Our target is ribulose-phosphate 3-epimerase from the Terrabacteria group, and our binder is a 93-residue minibinder.

Target sequence: MFQPVKIAPSILSADFMNLQRDIEAIQAAGAGYVHVDVMDGHFVPNLTMGVPVVKQLKKITDMPLDVHLMISNPLEQLPWFLEAGADIVTVHAEAAAGYQLERAVEMIHAAGAKAAASVKPHTPVEVLAPVMAQLDMVLIMSVEPGFSGQ

Starting binder: RRPHLRNSLGNTLDLRTETSPDGTSRRIRATEIRVDADGRRHRTDIDITETDPDGADVHISSDDASAEQVELLQQLARANGITLAVQMDLPLN

In silico complex, binder last:
């Protein structure tokens, strides 16, 4: 079975004043996506970037924008990031009570984007089961969300 | 072409892609070094060999990621034909 695998360098630790240069370098090296970590200070103890950054990234690169929503209200904010041009959106199962994870996947697909879901390191992967057959991507994170740089 | 990206904290990403001489496979290798606020180094390696049409052979190791969670996610992605993405940091330059 063929499994597409992509390397998704996050811009969180990039040089924000020279971001286009850094993105061009990773594209030439064979990176698959530009990874955008959106943190709201509530789901995780960090506050990062949002819609204006995604909009500007869409203007400077043709690489798919892989937007990772580490936020406590993903269903409310999803339309904002989809309108901004996110190509792939990841929602956390821990932020989506009841059927909200399934609803988030439906909203992403309705906008023509690719859907992904993720879990924090201590959350069992099995909580993704209700949406697994509908996902386009699964994300492996190198660190616990919100604790980069600690 | 092979970028080496480094920021003032010592974070690096070494990412390279090589295509086999006969064009039937390619190898993607990445090494991420991330330095935390305490000066500790956290390493993640990925080594992918893609062979058309046989698929991909993927090796991932990380100081921070649970080996069990990584293996489960790889297995689930393969079983469902889902793209597996490995997040790495793009360091400040």
């Amino acid at each position: 079975m063929f499994q597409p695998v992509k390397i998704a360098p996050s811009i969180l630790s990039a040089d924000f004043m020279n971001l286009q240069r850094d993105i061009e370098a990773i594209q030439a090296a064979g990176a698959g996506y530009v990874h955008v970590d959106v943190m709201d200070g509530h789901f995780v103890p960090n506050l990062t970037m949002g819609v204006p950054v995604v909009k500007q990234l869409k203007k400077i690169t043709d690489m798919p924008l892989d937007v990772h929503l580490m936020i406590s209200n993903p269903l409310e904010q999803l339309p904002w990031f989809l309108e901004a041009g996110a190509d792939i959106v990841t929602v956390h199962a821990e932020a989506a009570a009841g059927y909200q994870l399934e609803r988030a996947v439906e909203m992403i697909h309705a906008a023509g984007a690719k859907a992904a879901a993720s879990v924090k390191p201590h959350t069992p992967v099995e909580v993704l089961a209700p949406v697994m057959a509908q996902l386009d991507m699964v994300l492996i994170m190198s660190v616990e969300p919100g604790f980069s740089g600690q | 072409r092979r970028p080496h990206l480094r920021n003032s904290l010592g974070n690096t990403l070494d990412l390279r892609t090589e295509t086999s001489p006969d064009g039937t496979s390619r190898r993607i290798r990445a090494t991420e070094i991330r330095v935390d606020a305490d000066g500790r180094r956290h390493r993640t390696d990925i080594d992918i060999t893609e062979t058309d049409p046989d698929g991909a052979d993927v090796h991932i190791s990380s100081d921070d990621a649970s080996a069990e969670q990584v293996e489960l996610l790889q297995q689930l992605a393969r079983a469902n034909g889902i793209t597996l993405a490995v997040q790495m940091d793009l360091p400040l330059n």

Everything I say about structure or binding here is computed from structure-based predictions; none of it has been measured.

The first mutant carries two mutations, Asp36→Ser + Leu73→Val. Asp36, on the binder's third strand, only grazes the target's Gln150. Leu73, on the binder's helix, is more involved: it packs against Val125, Val138 and Ile140 of the target, a thoroughly greasy patch. Binding to the target under Asp36→Ser + Leu73→Val is predicted to be impaired, so the starting design remains the running best. The model finds no trustworthy placement for this mutant, so there are no new contacts to read. Valine is smaller than leucine and offers that patch less greasy surface, which may be part of the story, but the two mutations came together and we can't divide the blame.

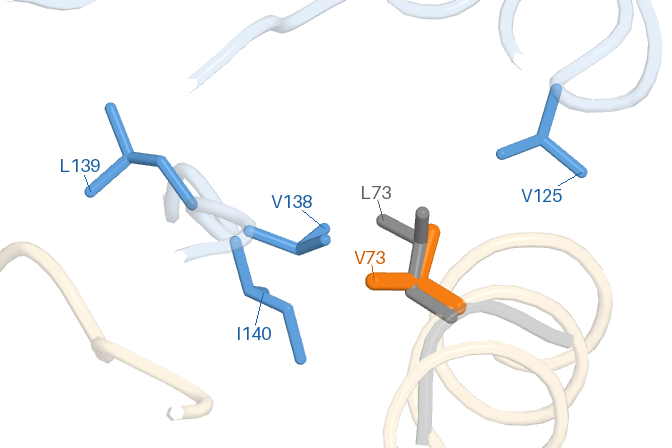
Close-up of Leu73→Val, with the old side chain in gray, the new one in orange and the target's Val125, Val138, Leu139 and Ile140 in blue. The close-ups each come from a single predicted structure, whose polar contacts are dashed; only those that persist from model to model count as bonds in the text.

Next, Thr83→Phe + Leu92→Trp, again on the starting design. Thr83 sits on the binder's last strand, where its backbone pairs with the target's Asp136 and Val138 while its side chain rests on Pro4 and Met137. Leu92 is in the loop just after that strand, its backbone hydrogen-bonded to the target's Ser13 and its side chain against Ser13, Ala14 and Asp15. If we introduce Thr83→Phe + Leu92→Trp, what we expect to see, going by the prediction, is looser binding. The running best stays put. Once more the model gives no placement we can rely on. Both new side chains are much larger than the ones they replace, so crowding is a fair guess, though we can't say at which position.

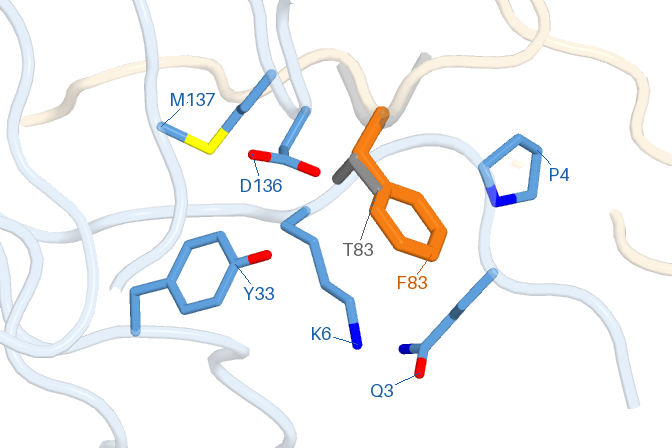
Close-up of Thr83→Phe, with the target's Gln3, Pro4, Lys6, Tyr33, Asp136 and Met137.

Now a single mutation, Leu90→Phe, near the end of the same strand. Leu90 reaches into a pocket formed by the target's Pro9, Ile11, Ala14, Asp22 and Ile26, and its backbone bonds with Ser10 and Ala14. Consequence of Leu90→Phe: preserved binding, as far as the model can tell. The mutation isn't carried forward. Phe90 keeps all the leucine's packing partners and adds Ser10 and Ser13, but its backbone bonds to Ser10 and Ala14 no longer appear. Elsewhere, the binder's Gln87 loses its side-chain hydrogen bond to the backbone of Ser142, and Ala37 loses its backbone bond with Gln150. My reading is that the extra aromatic surface is roughly paid for by the lost hydrogen bonds.

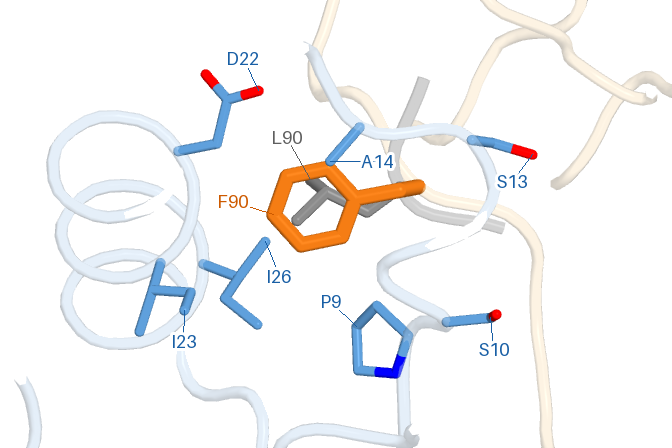
Close-up of Leu90→Phe, with the target's Pro9, Ser10, Ser13, Ala14, Asp22, Ile23 and Ile26.

Over to the binder's third strand, and Glu32→Gln. Glu32 comes near the target's Ser142 but makes very little of it. Comment attached to Glu32→Gln: seems to help binding, according to the prediction. This mutant becomes the running best. Gln32 now forms a hydrogen bond with Ser142. At the far end of the binder, Asn93 also gains a backbone bond with Ser13, while Leu13 lets go of Pro9 and Leu90 of Asp22. The likely reason is that an amide has about the same size as the acid and stays polar, but carries no charge that would have to be paid for at the interface.

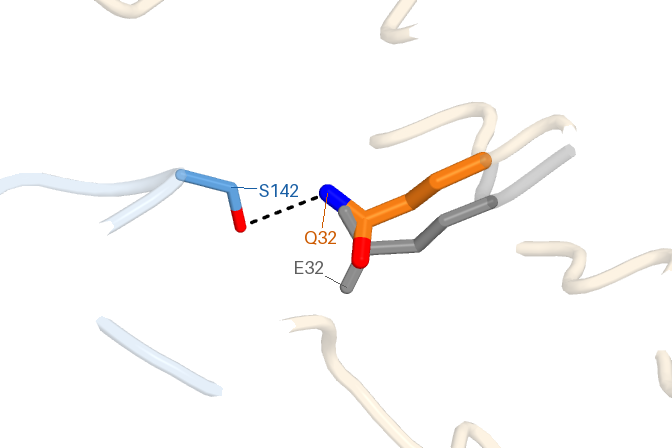
Close-up of Glu32→Gln, with the target's Ser142.

With Gln32 in place, we go to the first strand and Leu5→Phe. Leu5 has no lasting contact with the target at all. The complex between the target and the Leu5→Phe variant is predicted to bind more tightly than the running best, and so Phe5 is kept. The new ring packs on Ala25 and Ile26, on one of the target's helices. Here the inference is simple: phenylalanine is larger than leucine, and its added greasy surface finds a greasy partner that the leucine was missing.

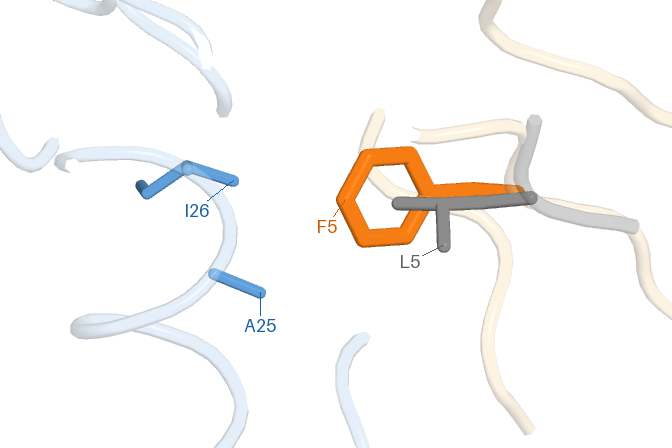
Close-up of Leu5→Phe, with the target's Ala25 and Ile26.

The next mutant is Asp54→Asn, on the binder's fifth strand. Asp54 brushes the target's Phe2 and does little else. Binding to the target under Asp54→Asn is predicted to be preserved. The mutation is left out. Asn54 brushes Phe2 just as lightly as the aspartate did. Taking away a charge probably matters little where the side chain has so little to do with the target.

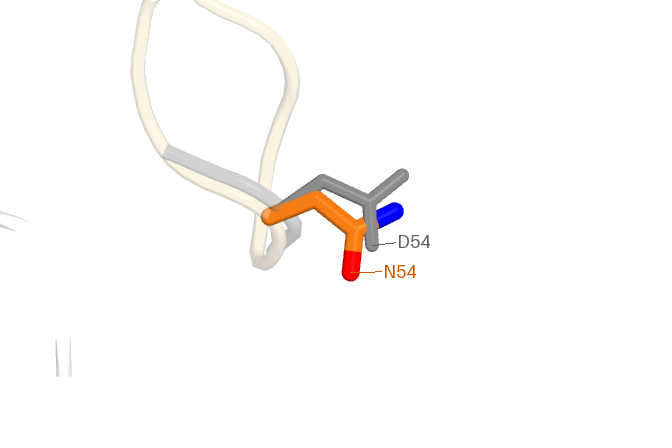
Close-up of Asp54→Asn, where no target residue is close enough to be drawn.

Back to the last strand for a pair, Leu84→Asp + Asn93→Leu. Leu84 packs on the target's Val5 and Ile140, and its backbone bonds with Pro4 and Lys6. Asn93, in the final loop, packs on Ser13 and Ala14, its side chain hydrogen-bonds to the backbone of both, and its own backbone bonds with Ser13 as well. If we introduce Leu84→Asp + Asn93→Leu, what the model shows us is much looser binding, a large drop. The running best is unchanged, and this mutant has no dependable modelled pose. Notice that the pair runs against the surroundings twice over: a charge goes in among greasy residues, and a greasy side chain replaces one that was hydrogen-bonding. Either could do harm; the trial doesn't tell us which did.

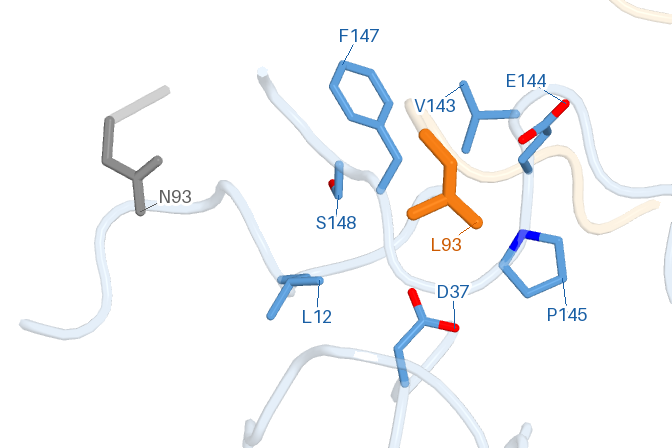
Close-up of Asn93→Leu, the variant laid onto the earlier design's pose, with the target's Leu12, Asp37, Val143, Glu144, Pro145, Phe147 and Ser148.

Next comes Pro3→Val + Leu9→Arg. Pro3, on the first strand, packs on the target's Ala29. Leu9, in a loop, has no lasting contact. Consequence of Pro3→Val + Leu9→Arg: strengthened binding, in the prediction. Both mutations are carried forward. Val3 now covers Ala25 and Ile26 as well as Ala29, whereas Arg9 touches nothing steadily. Around them, Phe5 trades Ala25 for Asp22, Leu15 picks up Ile26, and Thr17 bonds to Ala29 through its backbone instead of its side chain. The contacts point to Val3, a greasy side chain on a greasy helix face, but Arg9 was never tested apart from it, so its share stays open.

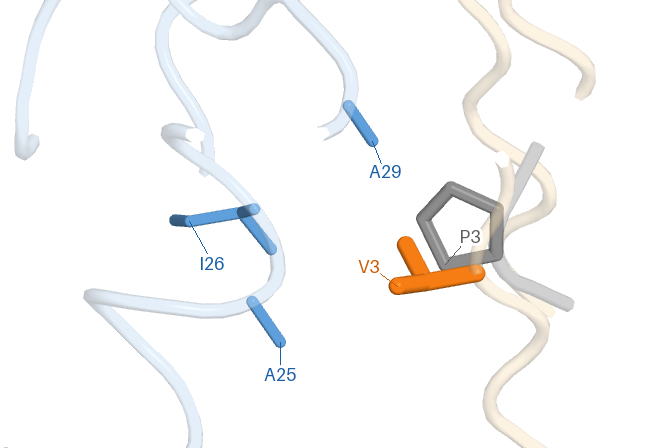
Close-up of Pro3→Val, with the target's Ala25, Ile26 and Ala29.

On that design we try Ile82→Leu + Gln87→Thr. Ile82 lies just before the last strand and packs on the target's Leu135, Asp136 and Met137. Gln87, in the strand, packs on Ser10, His35 and Leu139, with its backbone bonded to Ile140 and Ser142. Comment attached to Ile82→Leu + Gln87→Thr: seems to help binding, again by prediction. Both are kept. Leu82 holds its old partners and adds Val138. Thr87 gives up Ser10 but keeps His35, Leu139 and all the backbone bonds. The added contact with Val138 may contribute, yet with two mutations at once neither can claim the gain.

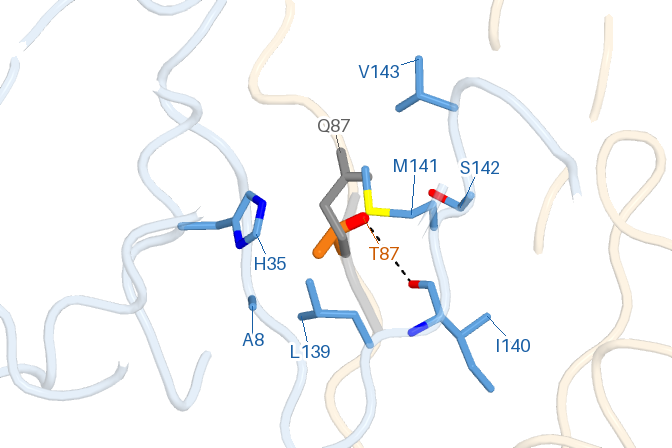
Close-up of Gln87→Thr, with the target's Ala8, His35, Leu139, Ile140, Met141, Ser142 and Val143.

Now Leu82→Ile + Ala85→Ile, which puts the original isoleucine back at 82 and adds bulk at 85. Leu82 has the contacts we just saw. Ala85 packs on the target's Tyr33 and Met137, and its backbone pairs with Val138 and Ile140. The complex between the target and the Leu82→Ile + Ala85→Ile variant is predicted to bind less tightly than the running best, so neither mutation is taken up. What's curious is that both residues touch more than before: Ile82 adds Met132, and Ile85 adds Asp66 and Leu139. Meanwhile Gln32 loses its hydrogen bond to Ser142, Thr44 its packing there, and Ala77 its contact with Val138. Perhaps the larger side chain at 85 disturbs its neighbours, but the contacts don't settle it.

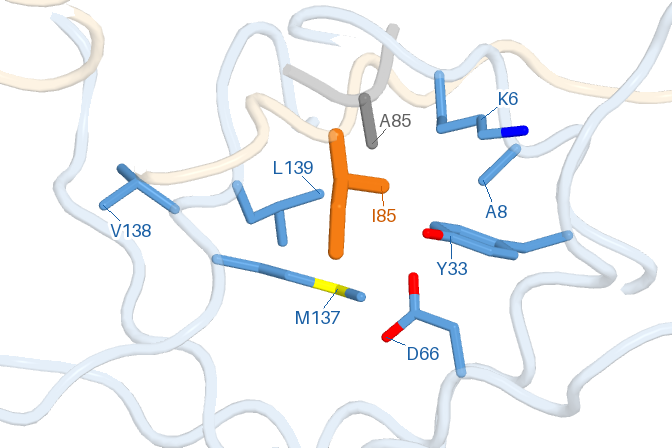
Close-up of Ala85→Ile, with the target's Lys6, Ala8, Tyr33, Asp66, Met137, Val138 and Leu139.

Gly55→Ile takes us back to the fifth strand, next door to Asp54. Gly55 barely reaches the target's Phe2. Binding to the target under Gly55→Ile is predicted to be preserved, and the running best stands. Ile55 does now pack on Phe2, greasy against greasy, as we'd expect. That one contact seems too little to shift the prediction.

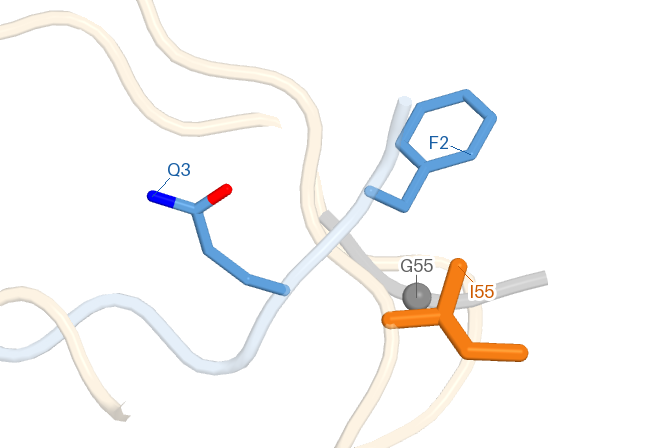
Close-up of Gly55→Ile, with the target's Phe2 and Gln3.

Here is another single mutation, Val86→Asp, in the middle of the last strand. Val86 bonds through its backbone with the target's Lys6 and Ala8, and its side chain packs on Ile140. If we introduce Val86→Asp, what we will see, if the model is right, is far looser binding. The mutation is dropped, and the mutant has no reliable pose. This time nothing else was changed, so the loss belongs to this position. The likely cause is a charged side chain where a greasy one was packing against isoleucine.

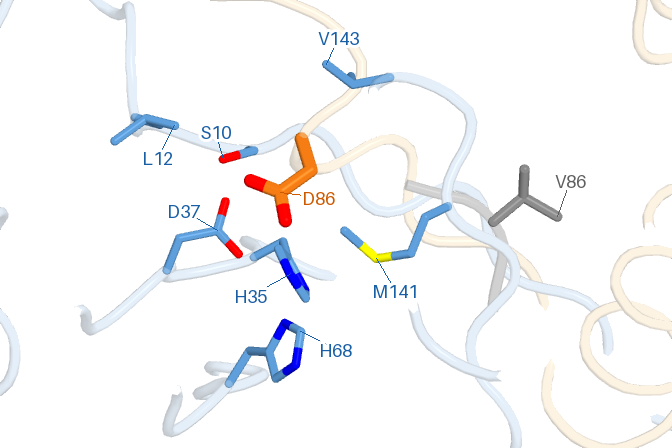
Close-up of Val86→Asp, the variant laid onto the earlier design's pose, with the target's Ser10, Leu12, His35, Asp37, His68, Met141 and Val143.

The same position comes up again in Ala56→Gly + Val86→Ile. Ala56, on the fifth strand, lightly touches the target's Phe2, Gln3 and Val5; Val86 is as I've just described. Consequence of Ala56→Gly + Val86→Ile: severely weakened binding, by prediction. The running best holds. The binder shifts on the target. Gly56 has no steady contact, Ile86 only skims Ile140, and the backbone bonds to Lys6 and Ala8 are gone. Arg1 and Val3 also lose their packing on Ala28 and Ala29. Isoleucine is just as greasy as valine but larger, so size may be the trouble at 86; still, Gly56 came along with it, and the blame can't be assigned.

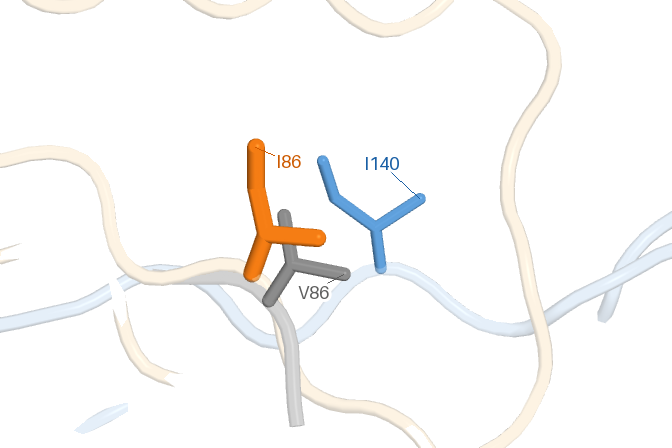
Close-up of Val86→Ile, the old binder laid onto the new pose, with the target's Ile140.

On the helix, we look at Ala77→Val. Ala77 packs on the target's Val138. Comment attached to Ala77→Val: seems to hurt binding, in the model's estimate. It isn't adopted. Val77 still packs on Val138, but Leu82 loses both Met137 and Val138, and Thr83 loses Tyr33. A few contacts appear in exchange, including a side-chain hydrogen bond from Gln69 to the backbone of Pro121. The probable reason is size: the bulkier side chain seems to cost its neighbours more than it brings.

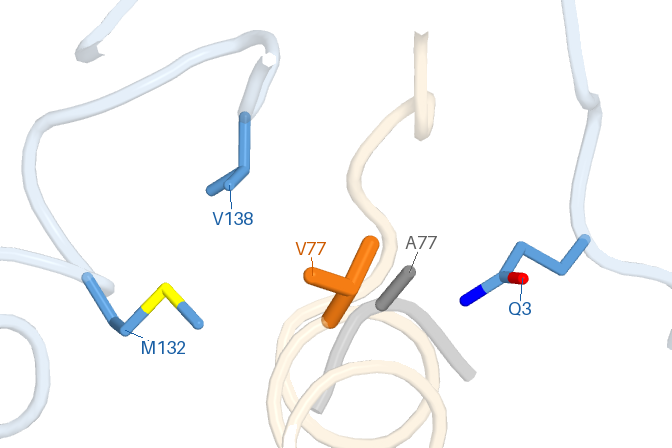
Close-up of Ala77→Val, with the target's Gln3, Met132 and Val138.

One turn further along the helix is Asn80→Asp. Asn80 packs on the target's Met132. The complex between the target and the Asn80→Asp variant is predicted to bind far less tightly than the running best, and the mutation is turned down. Asp80 keeps no steady contact, the binder shifts, and Leu15, on the second strand, loses Ile7, Ala29 and Ala31. The two side chains are nearly the same size, so the new negative charge beside a greasy methionine is the natural suspect.

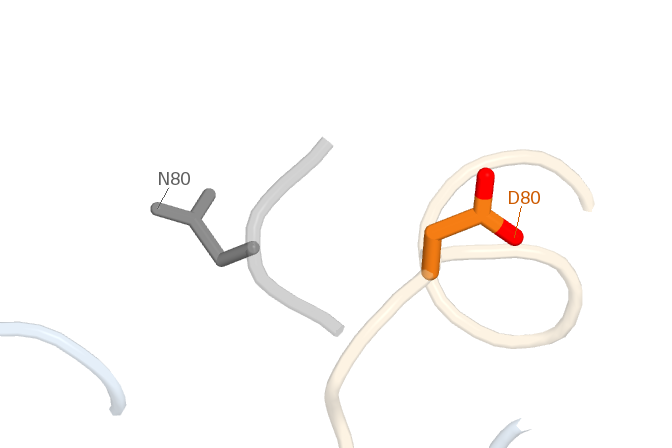
Close-up of Asn80→Asp, the old binder laid onto the new pose, where no target residue is close enough to be drawn.

So the overall best is the design carrying Pro3→Val, Leu5→Phe, Leu9→Arg, Glu32→Gln, Ile82→Leu and Gln87→Thr, and it is predicted to bind far better than the start.

Final binder: RRVHFRNSRGNTLDLRTETSPDGTSRRIRATQIRVDADGRRHRTDIDITETDPDGADVHISSDDASAEQVELLQQLARANGLTLAVTMDLPLN

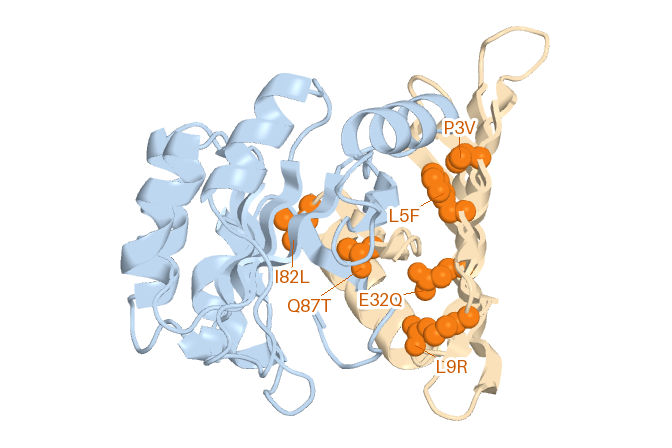
The whole final complex, with the target in pale blue, the binder in pale orange and the side chains that differ from the start shown as orange spheres.

What does this target want from a binder, then? Above all, the predictions favor a last strand that pairs its backbone with the target, from Thr83 through Leu90, with backbone bonds continuing into the loop at Leu92 and Asn93. Within it, position 86 wants a greasy side chain and won't take a charge; valine is the safe choice, since isoleucine did badly, though only in company with Gly56. Position 84 is probably similar, but its aspartate was tested only as part of a pair. Position 90 accepts leucine or phenylalanine about equally.

On the first strand, greasy side chains at 3 and 5 suit the target's helix around Ala25, Ile26 and Ala29. Phe5 earns that on its own; Val3 shares its credit with Arg9. At 32, a neutral, polar glutamine suits Ser142 better than glutamate does.

On the helix, keep 77 small and 80 uncharged. Leucine at 82 looks better than isoleucine, but each comparison there included a second mutation. Positions 54 and 55, at the edge of the contact, hardly move the prediction.

And what should we avoid? Charge placed against the greasy surface, first of all, and then extra bulk where the fit is already close. More contacts, as Ile85 and Ile82 remind us, don't guarantee a better prediction.